Our target is a MarR family transcriptional regulator from Ralstonia, or possibly one domain of it: MSAAIDDPVYAGLTGALRDFYIRSQHVLDTLLAEKGISWARMKLIYFIRHEGSVRSVDLMRAFGHAPRTVTEAVDALERDGLVERVPDPVDRRAKNISLTRAGEALCQSAEPIRRRLAAEICGVLDPDEQRVLQDMLTRMSQRLATIEAAAERGAQG

We start from this 70-residue minibinder: MTLIEKFEKAVEEIKENPELKNDPEKARNKLKGLLYYTGGFFFSPEFEKKLDAIDLKNLDELKEAFKKSQ

Here is the predicted structure of the unmutated complex.
Amino acid sequence: MSAAIDDPVYAGLTGALRDFYIRSQHVLDTLLAEKGISWARMKLIYFIRHEGSVRSVDLMRAFGHAPRTVTEAVDALERDGLVERVPDPVDRRAKNISLTRAGEALCQSAEPIRRRLAAEICGVLDPDEQRVLQDMLTRMSQRLATIEAAAERGAQG
Amino acid sequence: MTLIEKFEKAVEEIKENPELKNDPEKARNKLKGLLYYTGGFFFSPEFEKKLDAIDLKNLDELKEAFKKSQ
Repeated sequence: MSAAIDDPVYAGLTGALRDFYIRSQHVLDTLLAEKGISWARMKLIYFIRHEGSVRSVDLMRAFGHAPRTVTEAVDALERDGLVERVPDPVDRRAKNISLTRAGEALCQSAEPIRRRLAAEICGVLDPDEQRVLQDMLTRMSQRLATIEAAAERGAQG
Repeated sequence: MTLIEKFEKAVEEIKENPELKNDPEKARNKLKGLLYYTGGFFFSPEFEKKLDAIDLKNLDELKEAFKKSQ
């Protein structure tokens, strides 16, 4: 019996990874709804937090959204008091989008939710299991990064 | 750019910007922003502790810890 050579192991593993990721995203979105925000909108807020200040074109590029979609999302965030548009001090025709104090406070209020979820999920594993799993996923992710880089070079060449 | 390259760039930007260098909370928020908008919310408790305890003297240690976690 040649069980070690049969390939269904990859389907089980990749299925488990996909299911875990999709379900964790759904659980997070459900928990964030208690703060009145979707995960999709939180991702925009986190991006703006990282950049400090962005323009609509930066959001379009980062998230692959059409201009109207970005405009509507930013308008909604501004209406909710989470971001503000400010004229660029050097180029007065440009508007810079940045988080307000309320937008930053929302990020801070969401952090315990993310930490609690992570602790509850990862806490089913002991510390050695966590370290081993992290190492395994890191190796798989590094191989994906290598493949992605090779594909980008081929597409550009 | 890869996520590692983006993180390293963000660390260097913090070192080179006096407003960020002198404000650990802003520096932390910049790094958390990057990591979280890419869909990553499961980082090890050890890495999360280092990220929460950002000390400008420890930015190189944080950068290396992130690279090892990738």

The site we will look at is built from the target's helices. It includes aromatic residues such as Y46, F47 and H50, charged ones such as R49, E111, R114 and R115, and hydrophobic ones such as L117 and I121. All the structures and binding effects here are computed, not measured, and may be mistaken. Each step mutates the working design, our best binder so far, and is compared with it.

We begin with L34K, in the binder's second helix. The starting design has no reliable placement on the target, so L34 has no known partner. In summary, the prediction is a setback. The lysine version finds no clear pose either, leaving no contacts to explain the result.

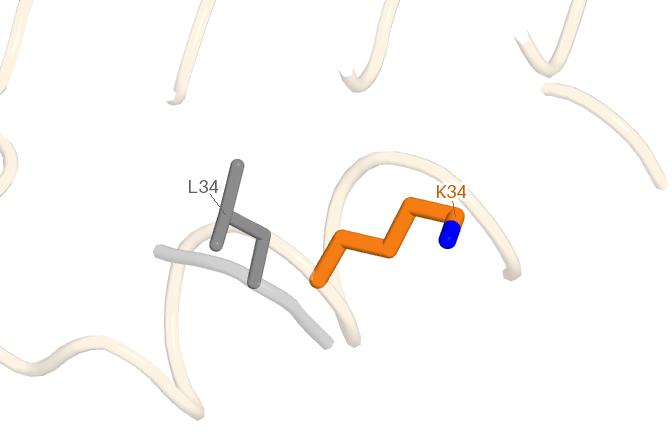
L34K, with the old binder overlaid on the new pose and no target residue near enough to draw; close-ups show old side chains in gray, new ones in orange and target residues in blue. Throughout, dashed lines are the polar contacts of just the one model drawn; the text counts only contacts that most of the models share.

Next come A10K in helix 1, Y37F in helix 2 and F41L in the following loop, all at positions without established contacts. Against the working design, the variant is predicted to be worse. Its placement stays uncertain, and we cannot separate the added charge from the lost hydroxyl or the lost ring.

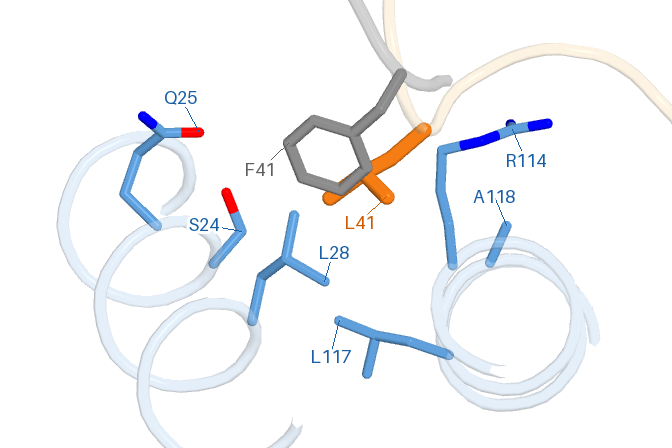
F41L, with target residues including S24, R114, L117 and A118.

Now take N29I and Y37R in helix 2, with F42L in the loop, again with no known partners. When introduced together, they impair predicted binding. Two aromatic rings are gone, but with no dependable pose, we cannot say whether that is why.

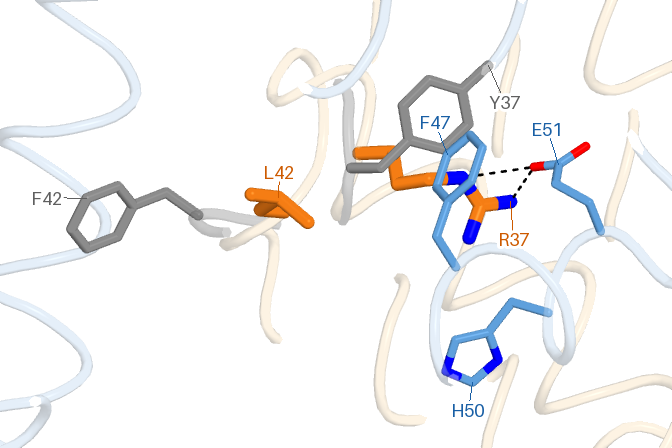
Y37R and F42L with target F47, H50 and E51, the old binder overlaid on the new pose.

The following step pairs N29V with F41Y, making a helix position more hydrophobic and a loop position more polar. Neither old residue has a defined contact. The computed effect on binding is negative. The complex remains unresolved and offers no explanation.

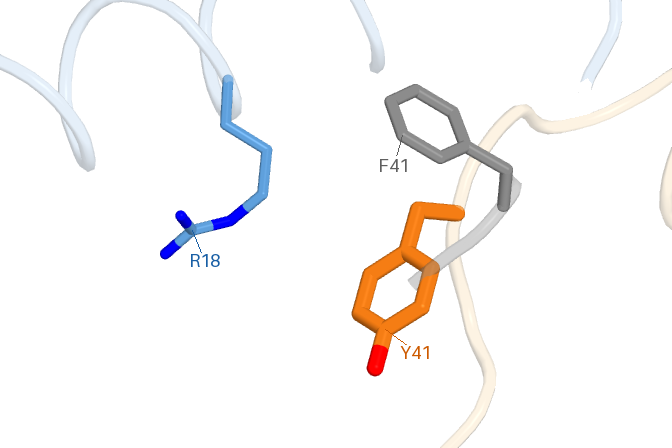
F41Y with target R18, the old binder overlaid on the new pose.

Then we have Y37N alone, replacing a large ring, still without an assigned partner, with a small amide. The change is predicted to hurt binding. This time the loss belongs to position 37, though no trustworthy pose shows what the tyrosine offers.

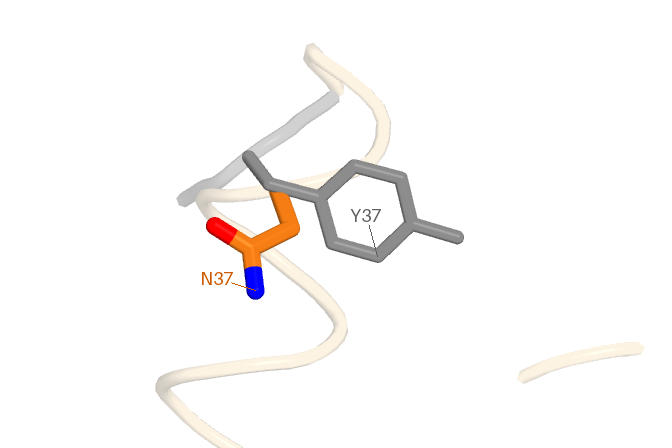
Y37N, with the old binder overlaid on the new pose and no target residue in range.

Y36E and Y37E turn neighboring tyrosines of helix 2, both with unknown contacts, into acids. The modelled verdict is a setback. Trading aromatic surface for negative charge yields no convincing pose, and the working design is still our starting sequence.

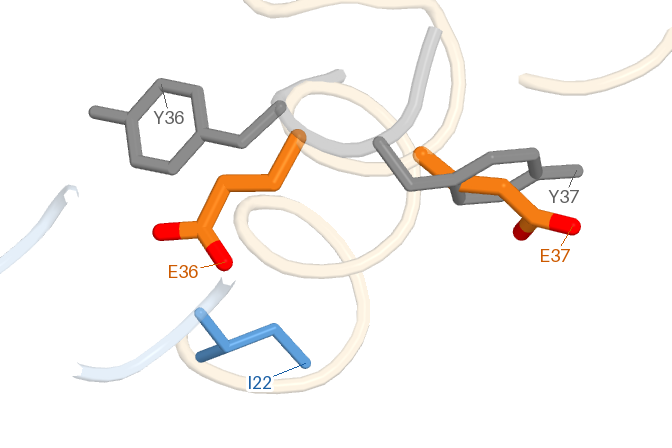
Y36E and Y37E with target I22, the old binder overlaid on the new pose.

We turn to G33S in helix 2 and F43I in the loop, where neither old residue has an established contact. Compared with the working design, predicted binding is far better, and we carry both forward. Now there is a credible pose. Binder S33 sits against target Y46, R49 and H50 and hydrogen-bonds to R49, while binder I43 just grazes target R114. Serine may steady the helix better than glycine while adding a compact polar contact, but the mutations arrive together, so neither gets sole credit.

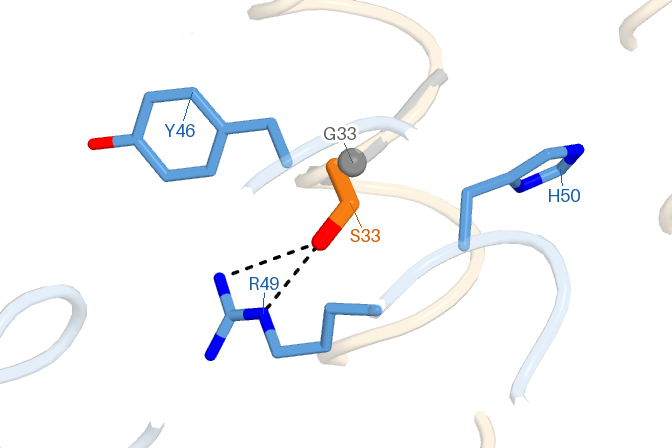
G33S, with target Y46, R49 and H50.

I4V trims a methylene from a helix 1 residue that makes no lasting contact with the target. Introducing it has essentially no effect on predicted binding, so we keep I4. Valine also stays clear of the target, which probably explains the tolerance.

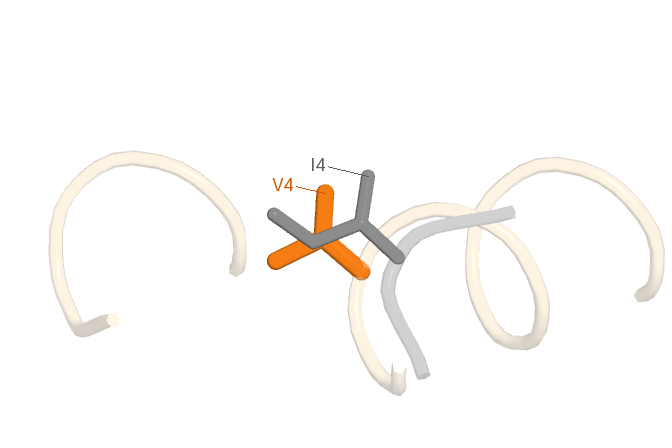
I4V, with no target residue close enough to show.

N58K puts a positive charge in a later loop, where the asparagine has no persistent target partner. The predicted effect on binding is positive, and K58 joins the working design. The lysine has no such partner either, so the contacts do not explain the gain.

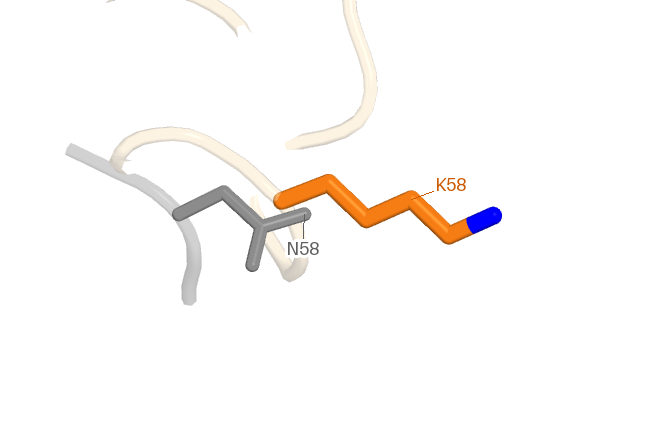
N58K, with no target residue within drawing range.

Next door, K57D reverses the charge of another loop residue with no steady hold on the target. The change is computed to be about neutral, and K57 stays. The aspartate finds no partner. Elsewhere, binder F41 picks up contact with target I121, without any evident payoff.

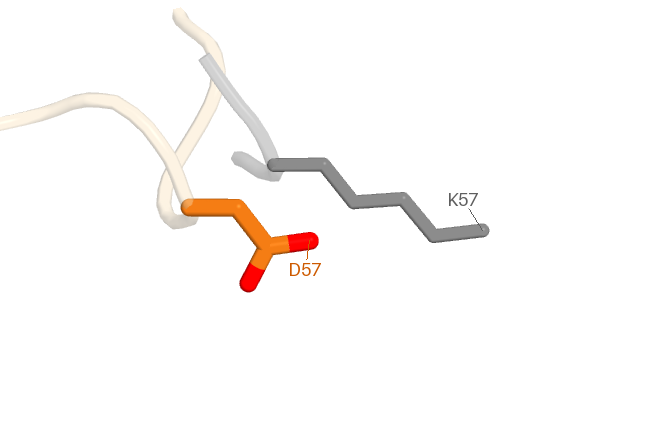
K57D, with no target residue near enough to appear.

S69L is in helix 4, where the serine's backbone hydrogen-bonds to target Q134. The prediction amounts to a neutral change, and we retain serine. Leucine only brushes target Q134 and T138, and the hydrogen bond is no longer seen, suggesting that this bond is dispensable.

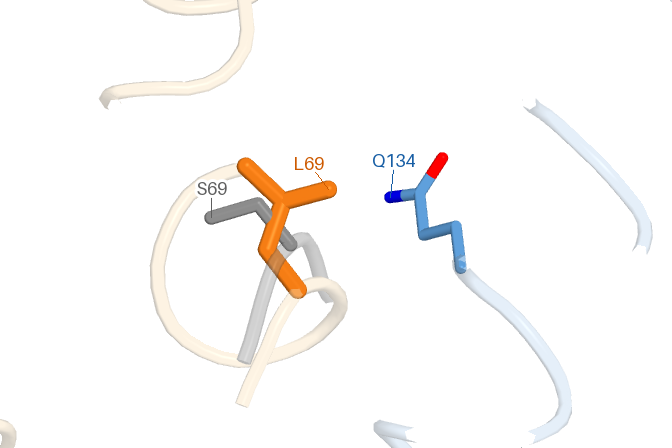
S69L with target Q134, the old binder overlaid on the new pose.

Now we combine Y36R, Y37K and I43F. Binder Y36 lies against target Y46, E111 and R114, hydrogen-bonding to E111 and R114. Binder Y37 nestles among target K43, Y46, F47, H50 and F63, and I43 lightly touches R114. Relative to the working design, the model rates this far worse. No reliable pose survives. Flexible positive side chains plausibly substitute poorly for rings near the target's lysine and arginines, although restoring F43 may also contribute.

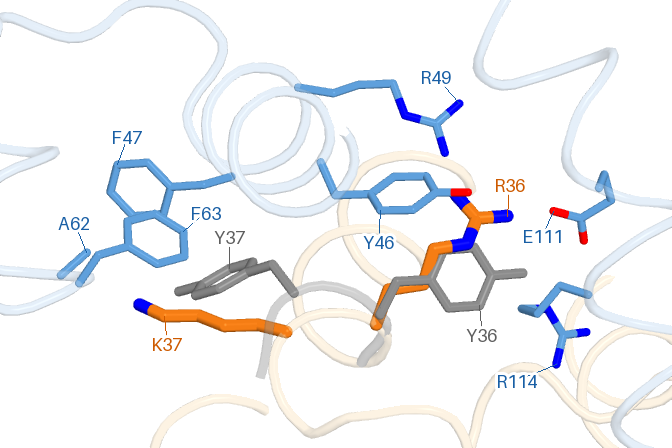
Y36R and Y37K overlaid on the earlier design's pose, with target residues including Y46, F47, F63, E111 and R114.

Y36W and Y37V give those same tyrosines, with the same contacts, a larger ring and a short branched side chain. Together they severely impair predicted binding. Binder W36 meets target W39, Y46 and R114 but lacks the tyrosine's hydrogen bonds, and V37 reaches only Y46. Binder D52 loses its salt bridge to target R115, and E48 its packing there. New contacts, from binder G40's backbone to R114 and from F41 to I121, do not compensate. Hydrophobicity alone seems insufficient here, with shape and hydrogen bonding likely to matter too.

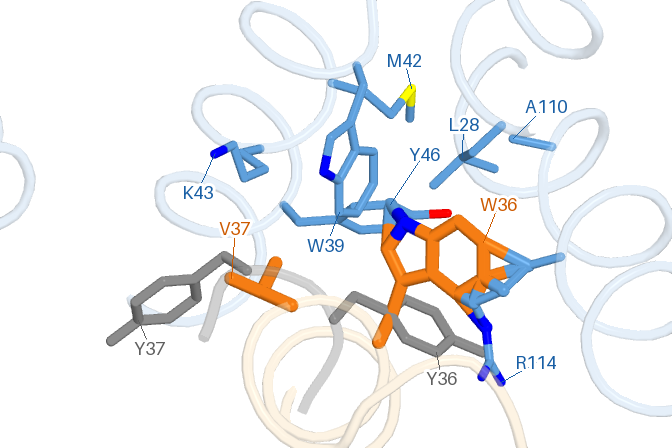
Y36W and Y37V, with target residues including W39, K43, Y46 and R114.

Consider T38A in helix 2, K67R in helix 4 and Q70R at the binder's tail. Of the old residues, only Q70 holds a steady contact, a backbone hydrogen bond to target T138. The modelled effect on binding is positive, and all three enter the working design. R70 keeps that bond, while A38 and R67 make no lasting target contact. Alanine may favor the helix, but the contacts do not account for the gain, and no mutation is isolated.

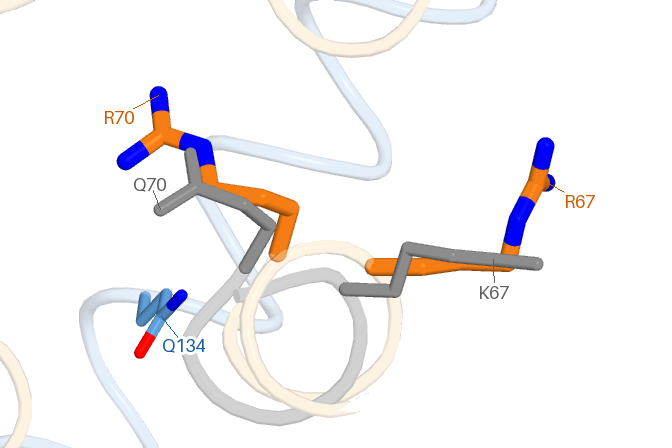
Q70R and K67R, with target Q134.

K30Q, S33Q and Y36R all lie along helix 2. Binder K30 rests on target H50 and forms hydrogen bonds with it involving backbone atoms. S33 touches target Y46 and H50 and bonds to R49, while Y36 contacts Y46 and R114 and bonds to E111 and R114. These changes are predicted to hurt binding badly. The pose becomes uncertain. Glutamine may be too large for the serine's niche, and arginine may be repelled by R114, but we cannot apportion the blame.

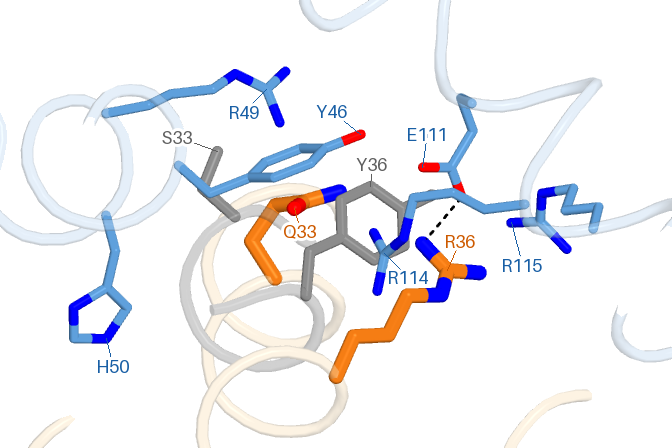
Y36R and S33Q, with target Y46, R49, H50, E111, R114 and R115.

On helix 3 we try E48R. The glutamate forms salt bridges with target R114 and R115 and leans on R115, though it also sits near the like-charged E111. In short, the prediction is a major setback. The variant has no dependable pose, probably because a positive side chain now faces the arginines that the acid attracted.

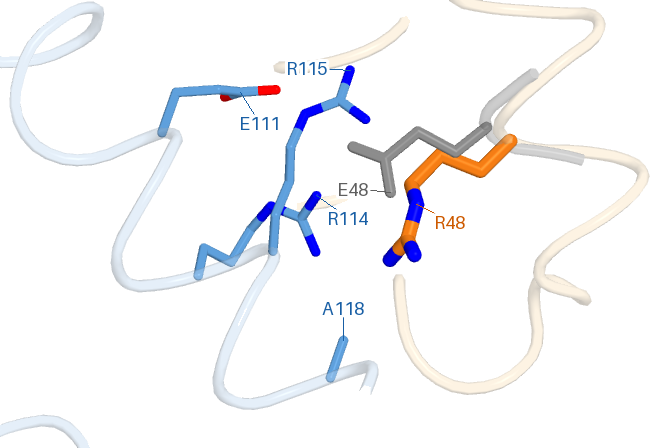
E48R overlaid on the earlier design's pose, with target E111, R114, R115 and A118.

One turn along, D52N replaces an aspartate that forms a salt bridge with target R115. Set beside the working design, it is computed to be worse. Asparagine makes no sustained target contact, although binder Y36 gains packing against target E111. Since the amide is nearly the same size as the acid, the missing charge is the likely cause.

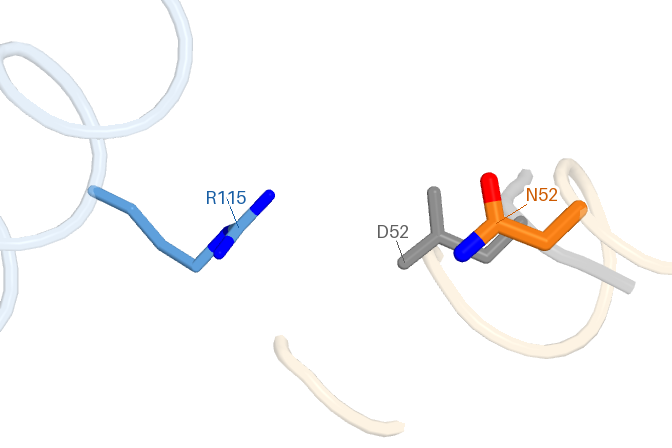
D52N, with target R115.

Back on helix 2, K30R changes the lysine that lies against target H50 and hydrogen-bonds with it. In this binder, the mutation sharply impairs predicted binding. Yet arginine keeps the charge and the same kinds of contact with H50, so the contacts leave the loss unexplained. A conservative substitution is not automatically a safe one.

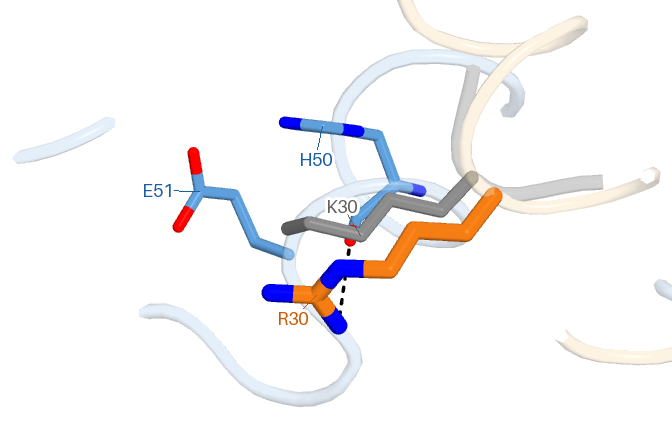
K30R, with target H50 and E51.

E48D shortens the acid that bridges to target R114 and R115, rests on R115 and neighbors E111. The expected effect on binding is roughly neutral, so E48 remains. Aspartate, still near E111, keeps the R115 salt bridge but gives up the R114 bridge and the packing. Taken with E48R, this suggests that charge matters more here than reach.

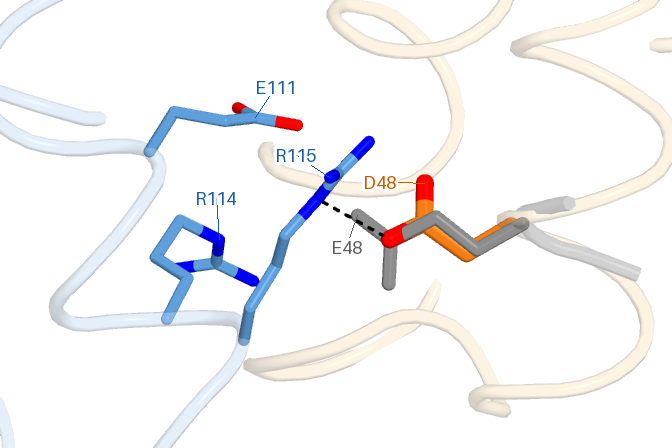
E48D, with target E111, R114 and R115.

Our best design overall carries G33S, T38A, F43I, N58K, K67R and Q70R. It has a confidently modelled interface and is predicted to bind far better than the start.

Its sequence is: MTLIEKFEKAVEEIKENPELKNDPEKARNKLKSLLYYAGGFFISPEFEKKLDAIDLKKLDELKEAFRKSR

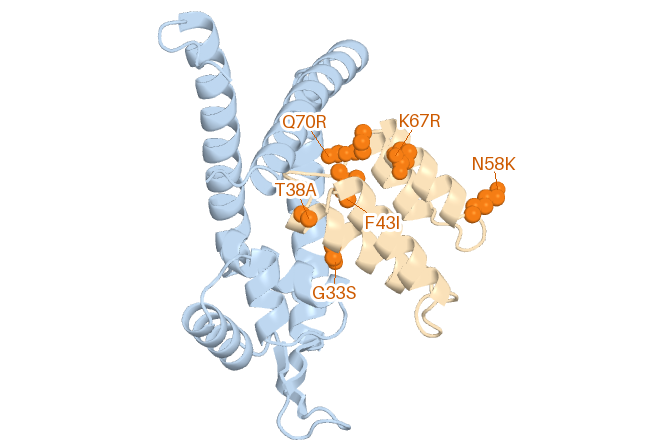
The whole final complex, with the target pale blue, the binder pale orange and side chains that differ from the start as orange spheres.

So what does this target want? The predictions favor a binder helix lying across target Y46, R49 and H50, with lysine at position 30, a small polar serine at 33 and tyrosines at 36 and 37. Binder Y36 supplies a ring and hydrogen bonds to target E111 and R114, while Y37 occupies the largely aromatic patch around Y46, F47 and F63. The evidence for S33 and the tyrosines comes mostly from combined mutations. The predictions also favor acids facing target R115, with glutamate or aspartate at binder position 48 and aspartate at 52.

The model shows further support, never tested singly in this pose. Binder N29 hydrogen-bonds to target R49, K32 pairs with E111, and L34 rests on H50. In the binder's loop, F41 meets target S24 and L117, and F42 covers A118, I121 and C122. Isoleucine at 43, introduced alongside S33, is worth keeping, while positions 4, 57 and 69 tolerate the substitutions tried.

Finally, the predictions argue against replacing the tyrosine pair with charged or differently shaped side chains, reversing the charge at 48, neutralizing 52, or exchanging lysine for arginine at 30.